Substitutions in a nanobody against a DUF3006 domain-containing protein

The chemical problem at this site was how to cover a surface of mixed character. On this DUF3006 domain-containing protein, leucine, methionine and aromatic side chains lie beside lysine and arginine, across strands, loops and helices. A binder has to bury the greasy groups without leaving the charges stranded. Every structure here was modelled, and every effect on binding is a prediction, with nothing measured.

The target sequence: MAKEKTVVIVNVGVALQMFRLEDGSFAKVLPDEEVTLPASVLDLPGLRCLIAREEIEVKDDSATNRKIRAEMAKITKPDPWDSKSVKELEDGGEY

The starting nanobody: QVQLQESGGGLVQPGGSLRLSCAASGSVSSIDAMGWYRQPPGKQREWVATIFNDGEIFYADSVKGRFAISRDNAKNTVYLQMNDLKPEDTAVYYCNARIGIGSSWGQGTQVTVSS

A model of the two together, with the target as the first chain:
């Protein structure tokens, strides 16, 4: 069988992360966990947001990480309350 | 909007047990997962346990076998049963509700494990 293209993502933050897959289920990534997924996941809005927030990275692919972060920066600036203190708890949540 | 109210924190001796509760209200149907994080004194907040709306459960390695998360769907409440508590479990424990990639947080409950 022909191989599908894949990417490895890694949760570089301190929290369990999740994002919705095309089939409606959630990908769930523990802190420090590496997960191999089809490369098409890089188009998913949830994952792109997590990469832009520097919670998840594409392993060993700094160019892709930079590209996604630059593309997401054009859409909306982060909430200034959260931009430098992600490790501290704040009321009101992010979404 | 989702609001979270924690309870159950306190002072306990090493080896003891506590049960934390977190009641969710508001737009509870939008919650994808609920869980617990903790912030030890002088350290960054760290993940403890999560239960997804499909029943799947995950634990941090440091608490596996000692802590148990559960959910009462009728009450929109999650619990964290903490057994065999150790001084390193001392922290403010925060309830978290996941809505997609976003979160709602409680105000926290103090757990102190000390002789």
């Amino acid at each position: 069988m022909a191989k599908e293209k894949t990417v490895v993502i890694v949760n570089v933050g301190v929290a369990l992360q999740m994002f919705r897959l095309e089939d409606g289920s959630f990908a769930k990534v523990l802190p420090d966990e590496e997960v191999t997924l089809p490369a098409s996941v890089l188009d998913l809005p949830g994952l792109r947001c997590l990469i832009a927030r520097e919670e998840i990275e594409v392993k060993d692919d700094s160019a892709t990480n930079r590209k996604i972060r630059a593309e997401m920066a054009k859409i909306t600036k982060p909430d200034p309350w959260d931009s430098k203190s992600v490790k501290e708890l704040e009321d009101g949540g992010e979404y | 909007q989702v609001q979270l109210q924690e309870s159950g924190g306190g002072l306990v001796q090493p080896g003891g047990s506590l049960r934390l509760s977190c009641a969710a209200s508001g737009s509870v149907s939008s919650i994808d997962a609920m869980g617990w994080y903790r912030q030890p004194p002088g350290k960054q907040r760290e993940w403890v346990a999560t239960i997804f709306n499909d029943g799947e459960i995950f634990y941090a390695d440091s608490v596996k076998g000692r802590f148990a998360i559960s959910r009462d769907n009728a009450k929109n409440t999650v619990y964290l049963q903490m057994n065999d508590l150790k001084p390193e479990d001392t922290a403010v424990y925060y309830c978290n509700a996941r809505i997609g990639i976003g979160s709602s947080w409680g105000q926290g409950t103090q757990v102190t494990v000390s002789s």

Numbering runs sequentially along each chain, without an antibody scheme. All substitutions were in the binder, and each mutant was built on and compared with the best design so far, the incumbent.

At the start, the binder's framework met the target's Ala15, Leu16, Pro31 and Leu89. CDR1 formed a salt bridge with the target's Arg20, CDR2 gathered around its Leu16 and Lys28, and CDR3 reached its Met18 and Tyr95.

When it came to p.Phe52Ser/p.Phe58Thr, predicted binding got worse, and the starting design stayed. Both CDR2 rings had rested on the target's Leu16 and Lys28, with Phe52 also covering Met18 and Phe58 covering Leu30. The mutant could not be placed reliably. Small hydroxyl side chains probably left this hydrophobic patch exposed, though the two effects could not be separated.

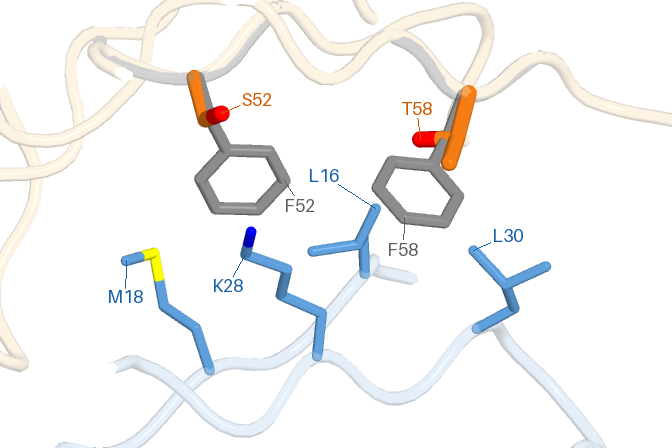
The p.Phe52Ser/p.Phe58Thr mutant laid onto the earlier pose near target Leu16, Met18, Lys28 and Leu30, with old side chains gray, new ones orange and target residues blue. The close-ups each come from a single predicted structure, whose polar contacts are dashed; the text counts only contacts that most of the models share.

Predicted affinity after p.Phe52Asp/p.Gly102Phe was improved, and this mutant became the incumbent. In CDR2, Asp52 exchanged the ring's nonpolar contacts for a salt bridge to the target's Lys28, while neighbouring Asp54 lost its own. CDR3 position 102 made no lasting contact as either residue. The pose shifted, and framework Tyr37 gained a hydrogen bond to the target's Leu16 backbone. This comparison could not assign the gain to either substitution.

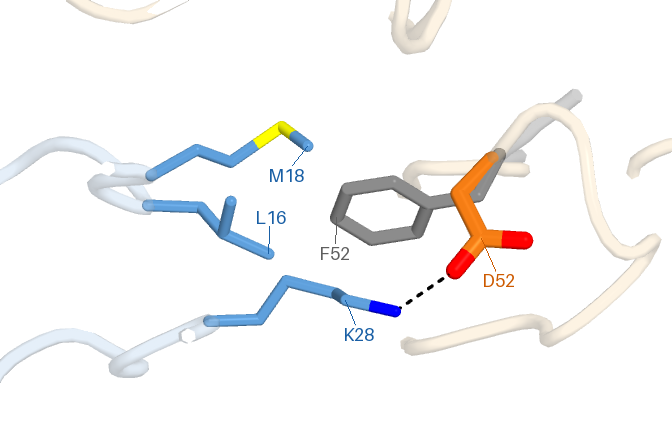
The p.Phe52Asp substitution beside target Leu16, Met18 and Lys28.

With p.Ile99Arg, computed binding improved relative to the incumbent, and the arginine was carried forward. Ile99 in CDR3 had made no stable contact, and Arg99 just grazed the target's Glu94. Opposite charges may have helped, but so faint a contact explained little.

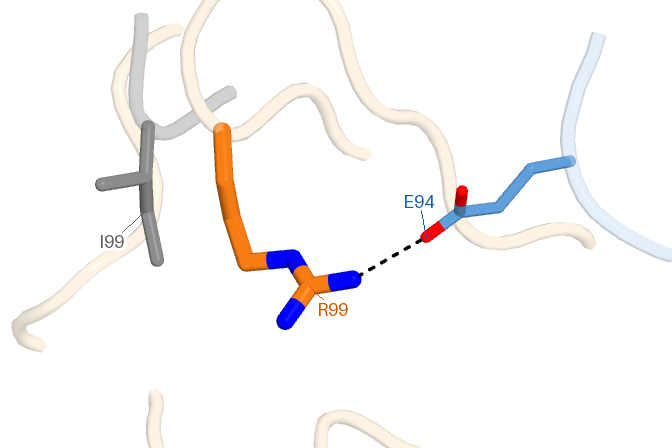
The p.Ile99Arg substitution with target Glu94.

Once p.Phe102Met was made, the binder was expected to grip far more loosely, so Phe102 stayed. In the incumbent, this CDR3 ring now lay against the target's Glu94, whereas methionine only brushed Ser83, Val86 and Glu90. The pose moved: framework Tyr37 lost the target's Ala15 and its hydrogen bond to Leu16, and Trp47 traded Leu30 for Ala15. A rigid ring may have steadied the loop in a way a flexible chain could not.

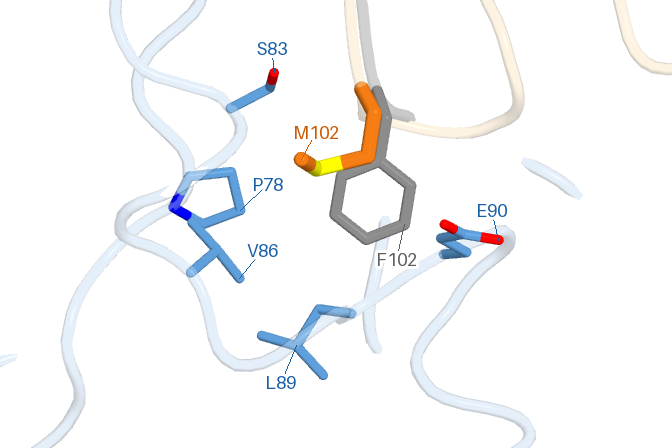
The p.Phe102Met substitution near target Ser83, Val86 and Glu90, with the old binder laid onto the new pose.

The substitution p.Ile101Leu rendered the binder far less potent in the prediction and was discarded. Ile101 in CDR3 had nestled among the target's Phe19, Gly46, Cys49 and Leu50, its backbone hydrogen-bonded to Arg53. With leucine, no dependable complex emerged. Since the two are hydrophobic isomers, the likely cause was shape: isoleucine branches closer to the backbone.

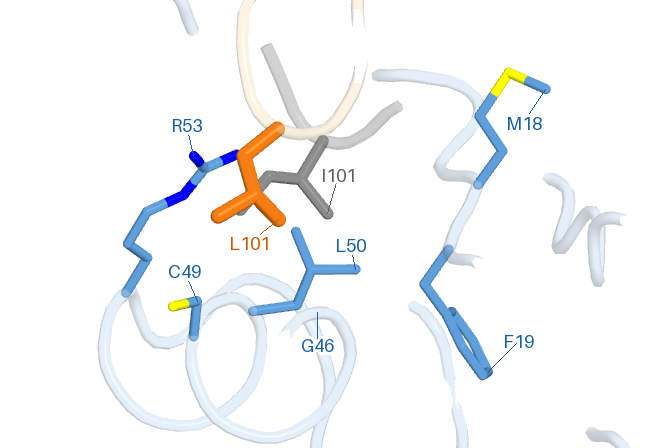
The p.Ile101Leu mutant laid onto the earlier pose, among target Phe19, Gly46, Cys49, Leu50 and Arg53.

When p.Ala33Tyr was introduced, modelled binding was greatly weakened, and alanine was retained. The methyl group of this CDR1 residue had sat against the target's Met18, while the tyrosine mutant had no convincing binding position. There was probably too little room for a ring.

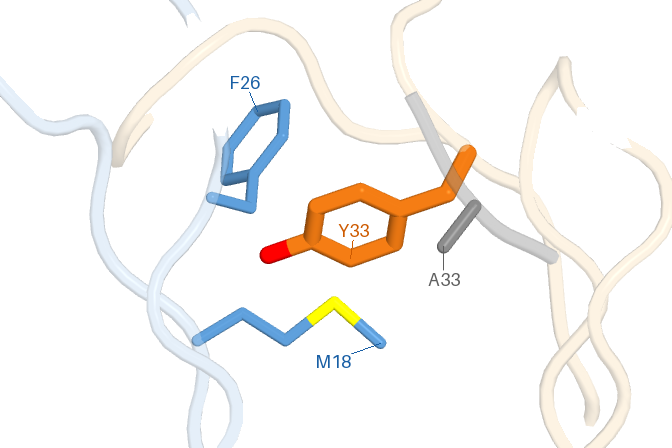
The p.Ala33Tyr substitution near target Met18 and Phe26.

As for p.Asp52Phe, predicted binding got much better, making this the new incumbent. Position 52 gave up its salt bridge to the target's Lys28 and again covered Leu16, Met18 and Lys28. The binder's Asp54 recovered its bridge, although Ala33 eased away from Met18. The ring apparently buried nonpolar surface while a neighbour handled the charge. In hindsight, the earlier paired gain probably came from Phe102, despite Asp52.

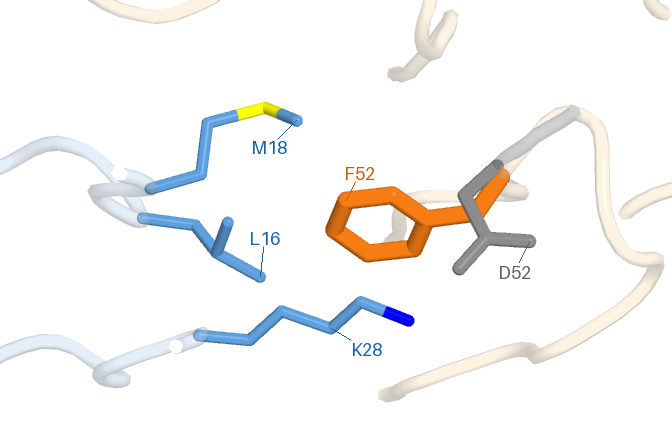
The p.Asp52Phe substitution with target Leu16, Met18 and Lys28, the old binder laid onto the new pose.

Computed affinity after p.Ser30Arg/p.Ser103Asp was reduced, and neither was kept. Ser30 in CDR1 had leaned on the target's Trp81, and Ser103 in CDR3 had skimmed it. Neither replacement found a steady partner. Charged groups may have suited the indole's surroundings poorly, though either could have caused the loss.

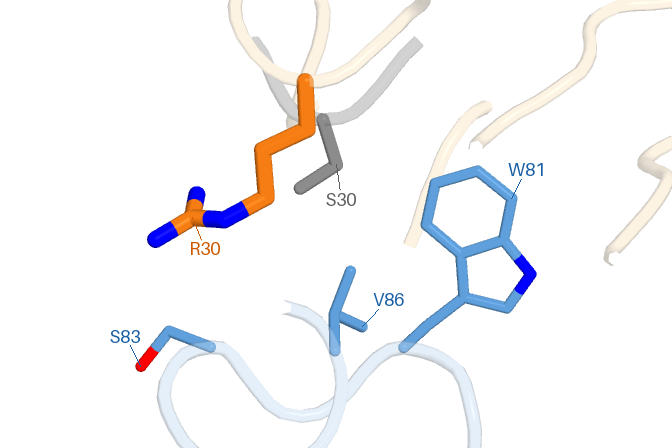
The p.Ser30Arg substitution near target Trp81, Ser83 and Val86.

For p.Ala97Gly/p.Ser104Asn, predicted binding remained about level, and the incumbent stood. In CDR3, Ala97 had lightly touched the target's Trp81 and Ser104 had rested against it. Both contacts disappeared, which suggested that they contributed little.

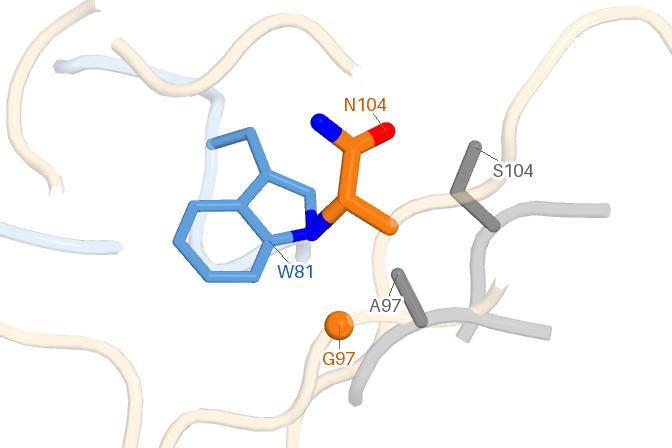
The p.Ala97Gly/p.Ser104Asn substitutions with target Trp81.

Once p.Phe58Leu was made, the modelled grip was about as tight as before, and the change was not adopted. The CDR2 ring had covered the target's Leu16, Lys28 and Leu30. Leucine only grazed Leu16 and Leu30, and the binder's Thr50 also lost Leu16. A smaller hydrophobic group seemed sufficient here.

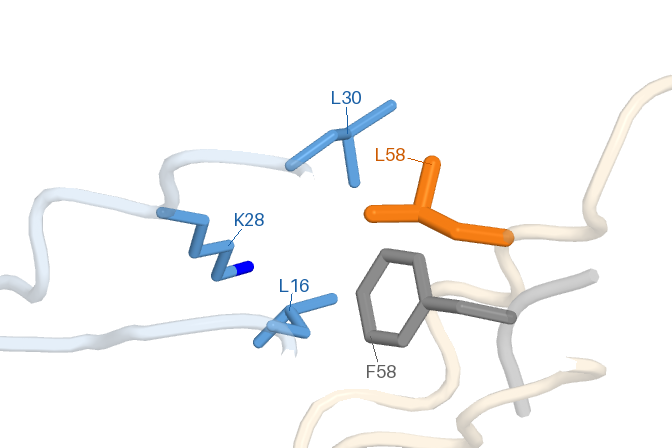
The p.Phe58Leu substitution beside target Leu16, Lys28 and Leu30.

The substitution p.Ala33Val left the binder far less potent in the model and was dropped. Ala33 now made only glancing contact with the target's Met18, yet valine yielded no reliable complex. Together with the tyrosine result, this pointed to a tight size limit, either at the interface or within the nanobody.

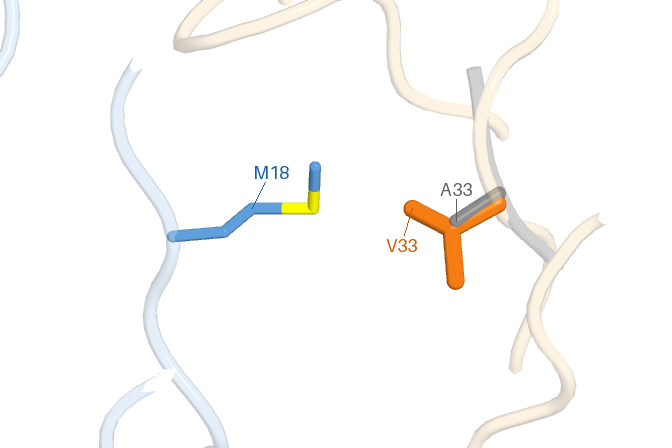
The p.Ala33Val substitution with target Met18.

When p.Arg98Leu was introduced, predicted binding was essentially unchanged, so arginine stayed. This CDR3 residue had hydrogen-bonded to the target's Gln17 and Leu16 backbone while lying against Met18. Leucine kept only the Met18 contact, and in a shifted pose the binder's Phe58 lost Leu16 and Lys28. Nonpolar contact at position 98 appeared to matter more than the hydrogen bonds.

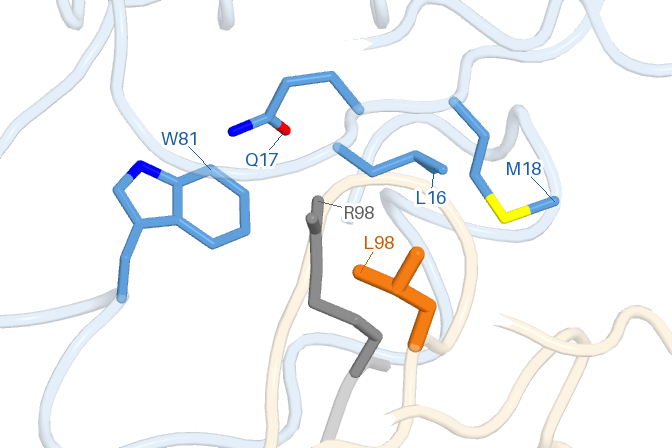
The p.Arg98Leu substitution near target Leu16, Gln17, Met18 and Trp81.

Turning to p.Ala97Leu/p.Arg98Asp, predicted binding got much worse, and both were rejected. No trustworthy pose replaced Ala97's light touch on the target's Trp81 or Arg98's contacts with Leu16, Gln17 and Met18. Leucine may have crowded position 97, or a short carboxylate may have been a poor neighbour for methionine. The pair could not distinguish these explanations.

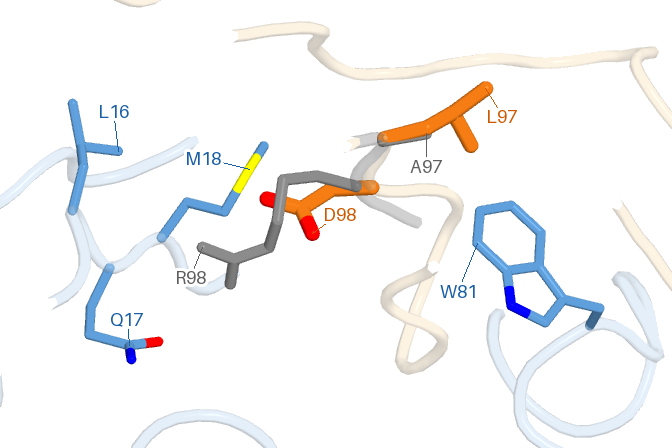
The p.Ala97Leu/p.Arg98Asp mutant laid onto the earlier pose, near target Leu16, Gln17, Met18 and Trp81.

Expected affinity after p.Ser104Thr was about the same, and the incumbent remained. The pose shifted, and threonine did not maintain serine's contact with the target's Trp81. As with asparagine, that contact seemed dispensable.

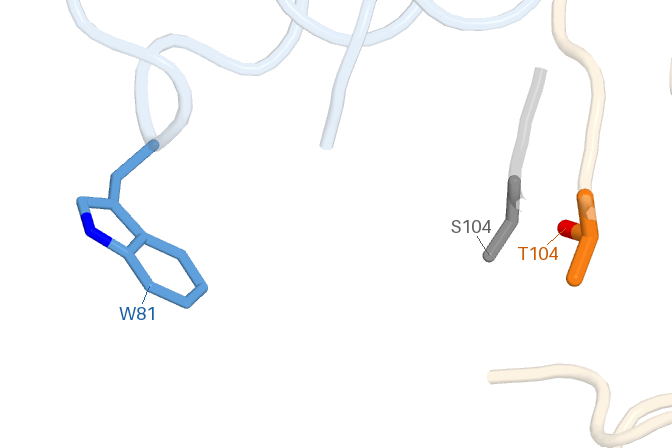
The p.Ser104Thr substitution with target Trp81.

With p.Arg99Asn/p.Gly100Tyr, computed binding deteriorated sharply, and the mutant was set aside. Arg99 had by now settled against the target's Trp81 and Val86, despite the like charge of nearby Lys87, and Gly100 had skirted Met18, Phe26 and Glu90. The mutant could not be positioned with confidence. Shortening residue 99 may have cost contact, or replacing glycine may have distorted CDR3.

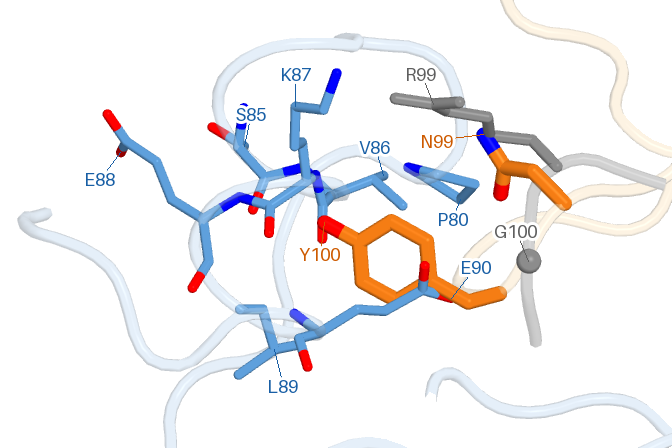
The p.Arg99Asn/p.Gly100Tyr mutant laid onto the earlier pose, near target Val86, Lys87 and Glu90.

Once p.Arg98Lys/p.Phe102Tyr was made, the binder was predicted to hold about as tightly as the incumbent, which was kept. Lys98 preserved contact with the target's Met18 but lost arginine's hydrogen bonds. Phe102 had rested on the target's Val86, whereas tyrosine brushed Tyr95, and the binder's Phe58 lost Leu16. The result was consistent with a long carbon chain sufficing at 98 and an aromatic ring at 102.

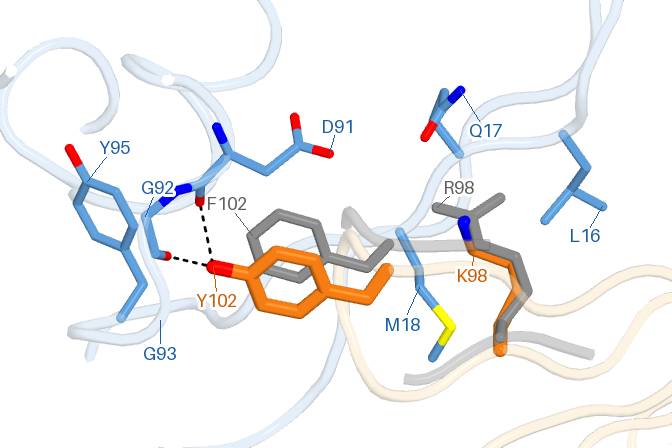
The p.Arg98Lys/p.Phe102Tyr substitutions near target Leu16, Gln17, Met18 and Tyr95.

The substitution p.Ile101Ser made the binder far less potent by prediction, and isoleucine stayed. Serine kept the backbone bond to the target's Arg53, still met Gly46 and Leu50, and added a hydrogen bond to the Gly46 backbone, but it lost Phe19 and Cys49. Elsewhere, the binder's Tyr37 and Arg98 lost their bonds to Leu16 and its Gln44 left Val14, while its Trp47 gained Ala15. A new hydrogen bond apparently could not repay an underfilled hydrophobic pocket.

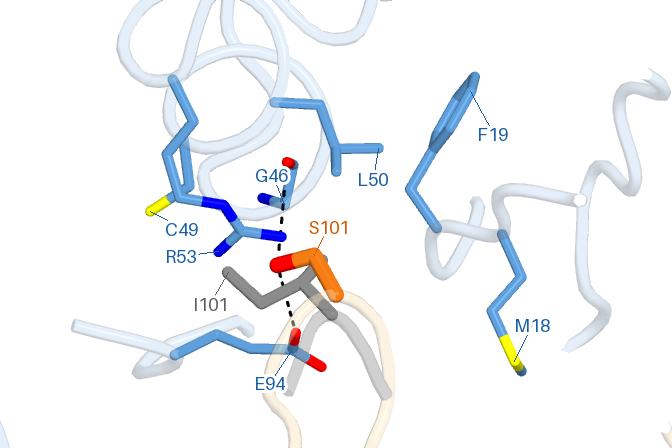
The p.Ile101Ser substitution among target Phe19, Gly46, Cys49, Leu50 and Arg53.

The best design overall carried p.Ile99Arg/p.Gly102Phe, with the original Phe52 restored. It was predicted to bind far better than the start, through a confidently modelled interface.

Its sequence: QVQLQESGGGLVQPGGSLRLSCAASGSVSSIDAMGWYRQPPGKQREWVATIFNDGEIFYADSVKGRFAISRDNAKNTVYLQMNDLKPEDTAVYYCNARRGIFSSWGQGTQVTVSS

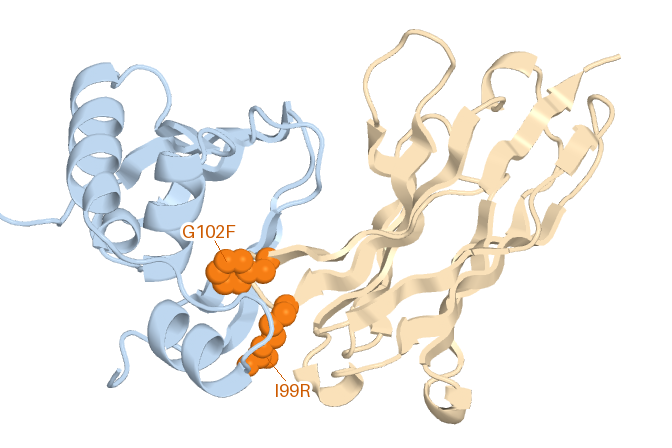
The final complex, with the target pale blue, the binder pale orange and side chains that differ from the start as orange spheres.

For this target, the predictions favored closely fitted hydrophobic contacts in two places. One was the pocket lined by the target's Phe19, Gly46, Cys49 and Leu50, which wanted isoleucine at binder position 101. The other was the patch around the target's Leu16, Met18 and Lys28, which preferred phenylalanine at 52, with Asp54 and Glu56 pairing with the lysine and framework Tyr37 and Trp47 alongside. Arginine at 99, against the target's Trp81 and Val86, and an aromatic ring at 102 were also favored. There was latitude for phenylalanine or leucine at 58, arginine, lysine or leucine at 98, and small polar residues at 104.

The predictions argued against enlarging Ala33, reshaping or shrinking Ile101, and placing aspartate at 52 or methionine at 102. They also disfavored, though only as pairs, small polar residues at 52 and 58, charges at 30 and 103, leucine at 97 with aspartate at 98, and asparagine at 99 with tyrosine at 100.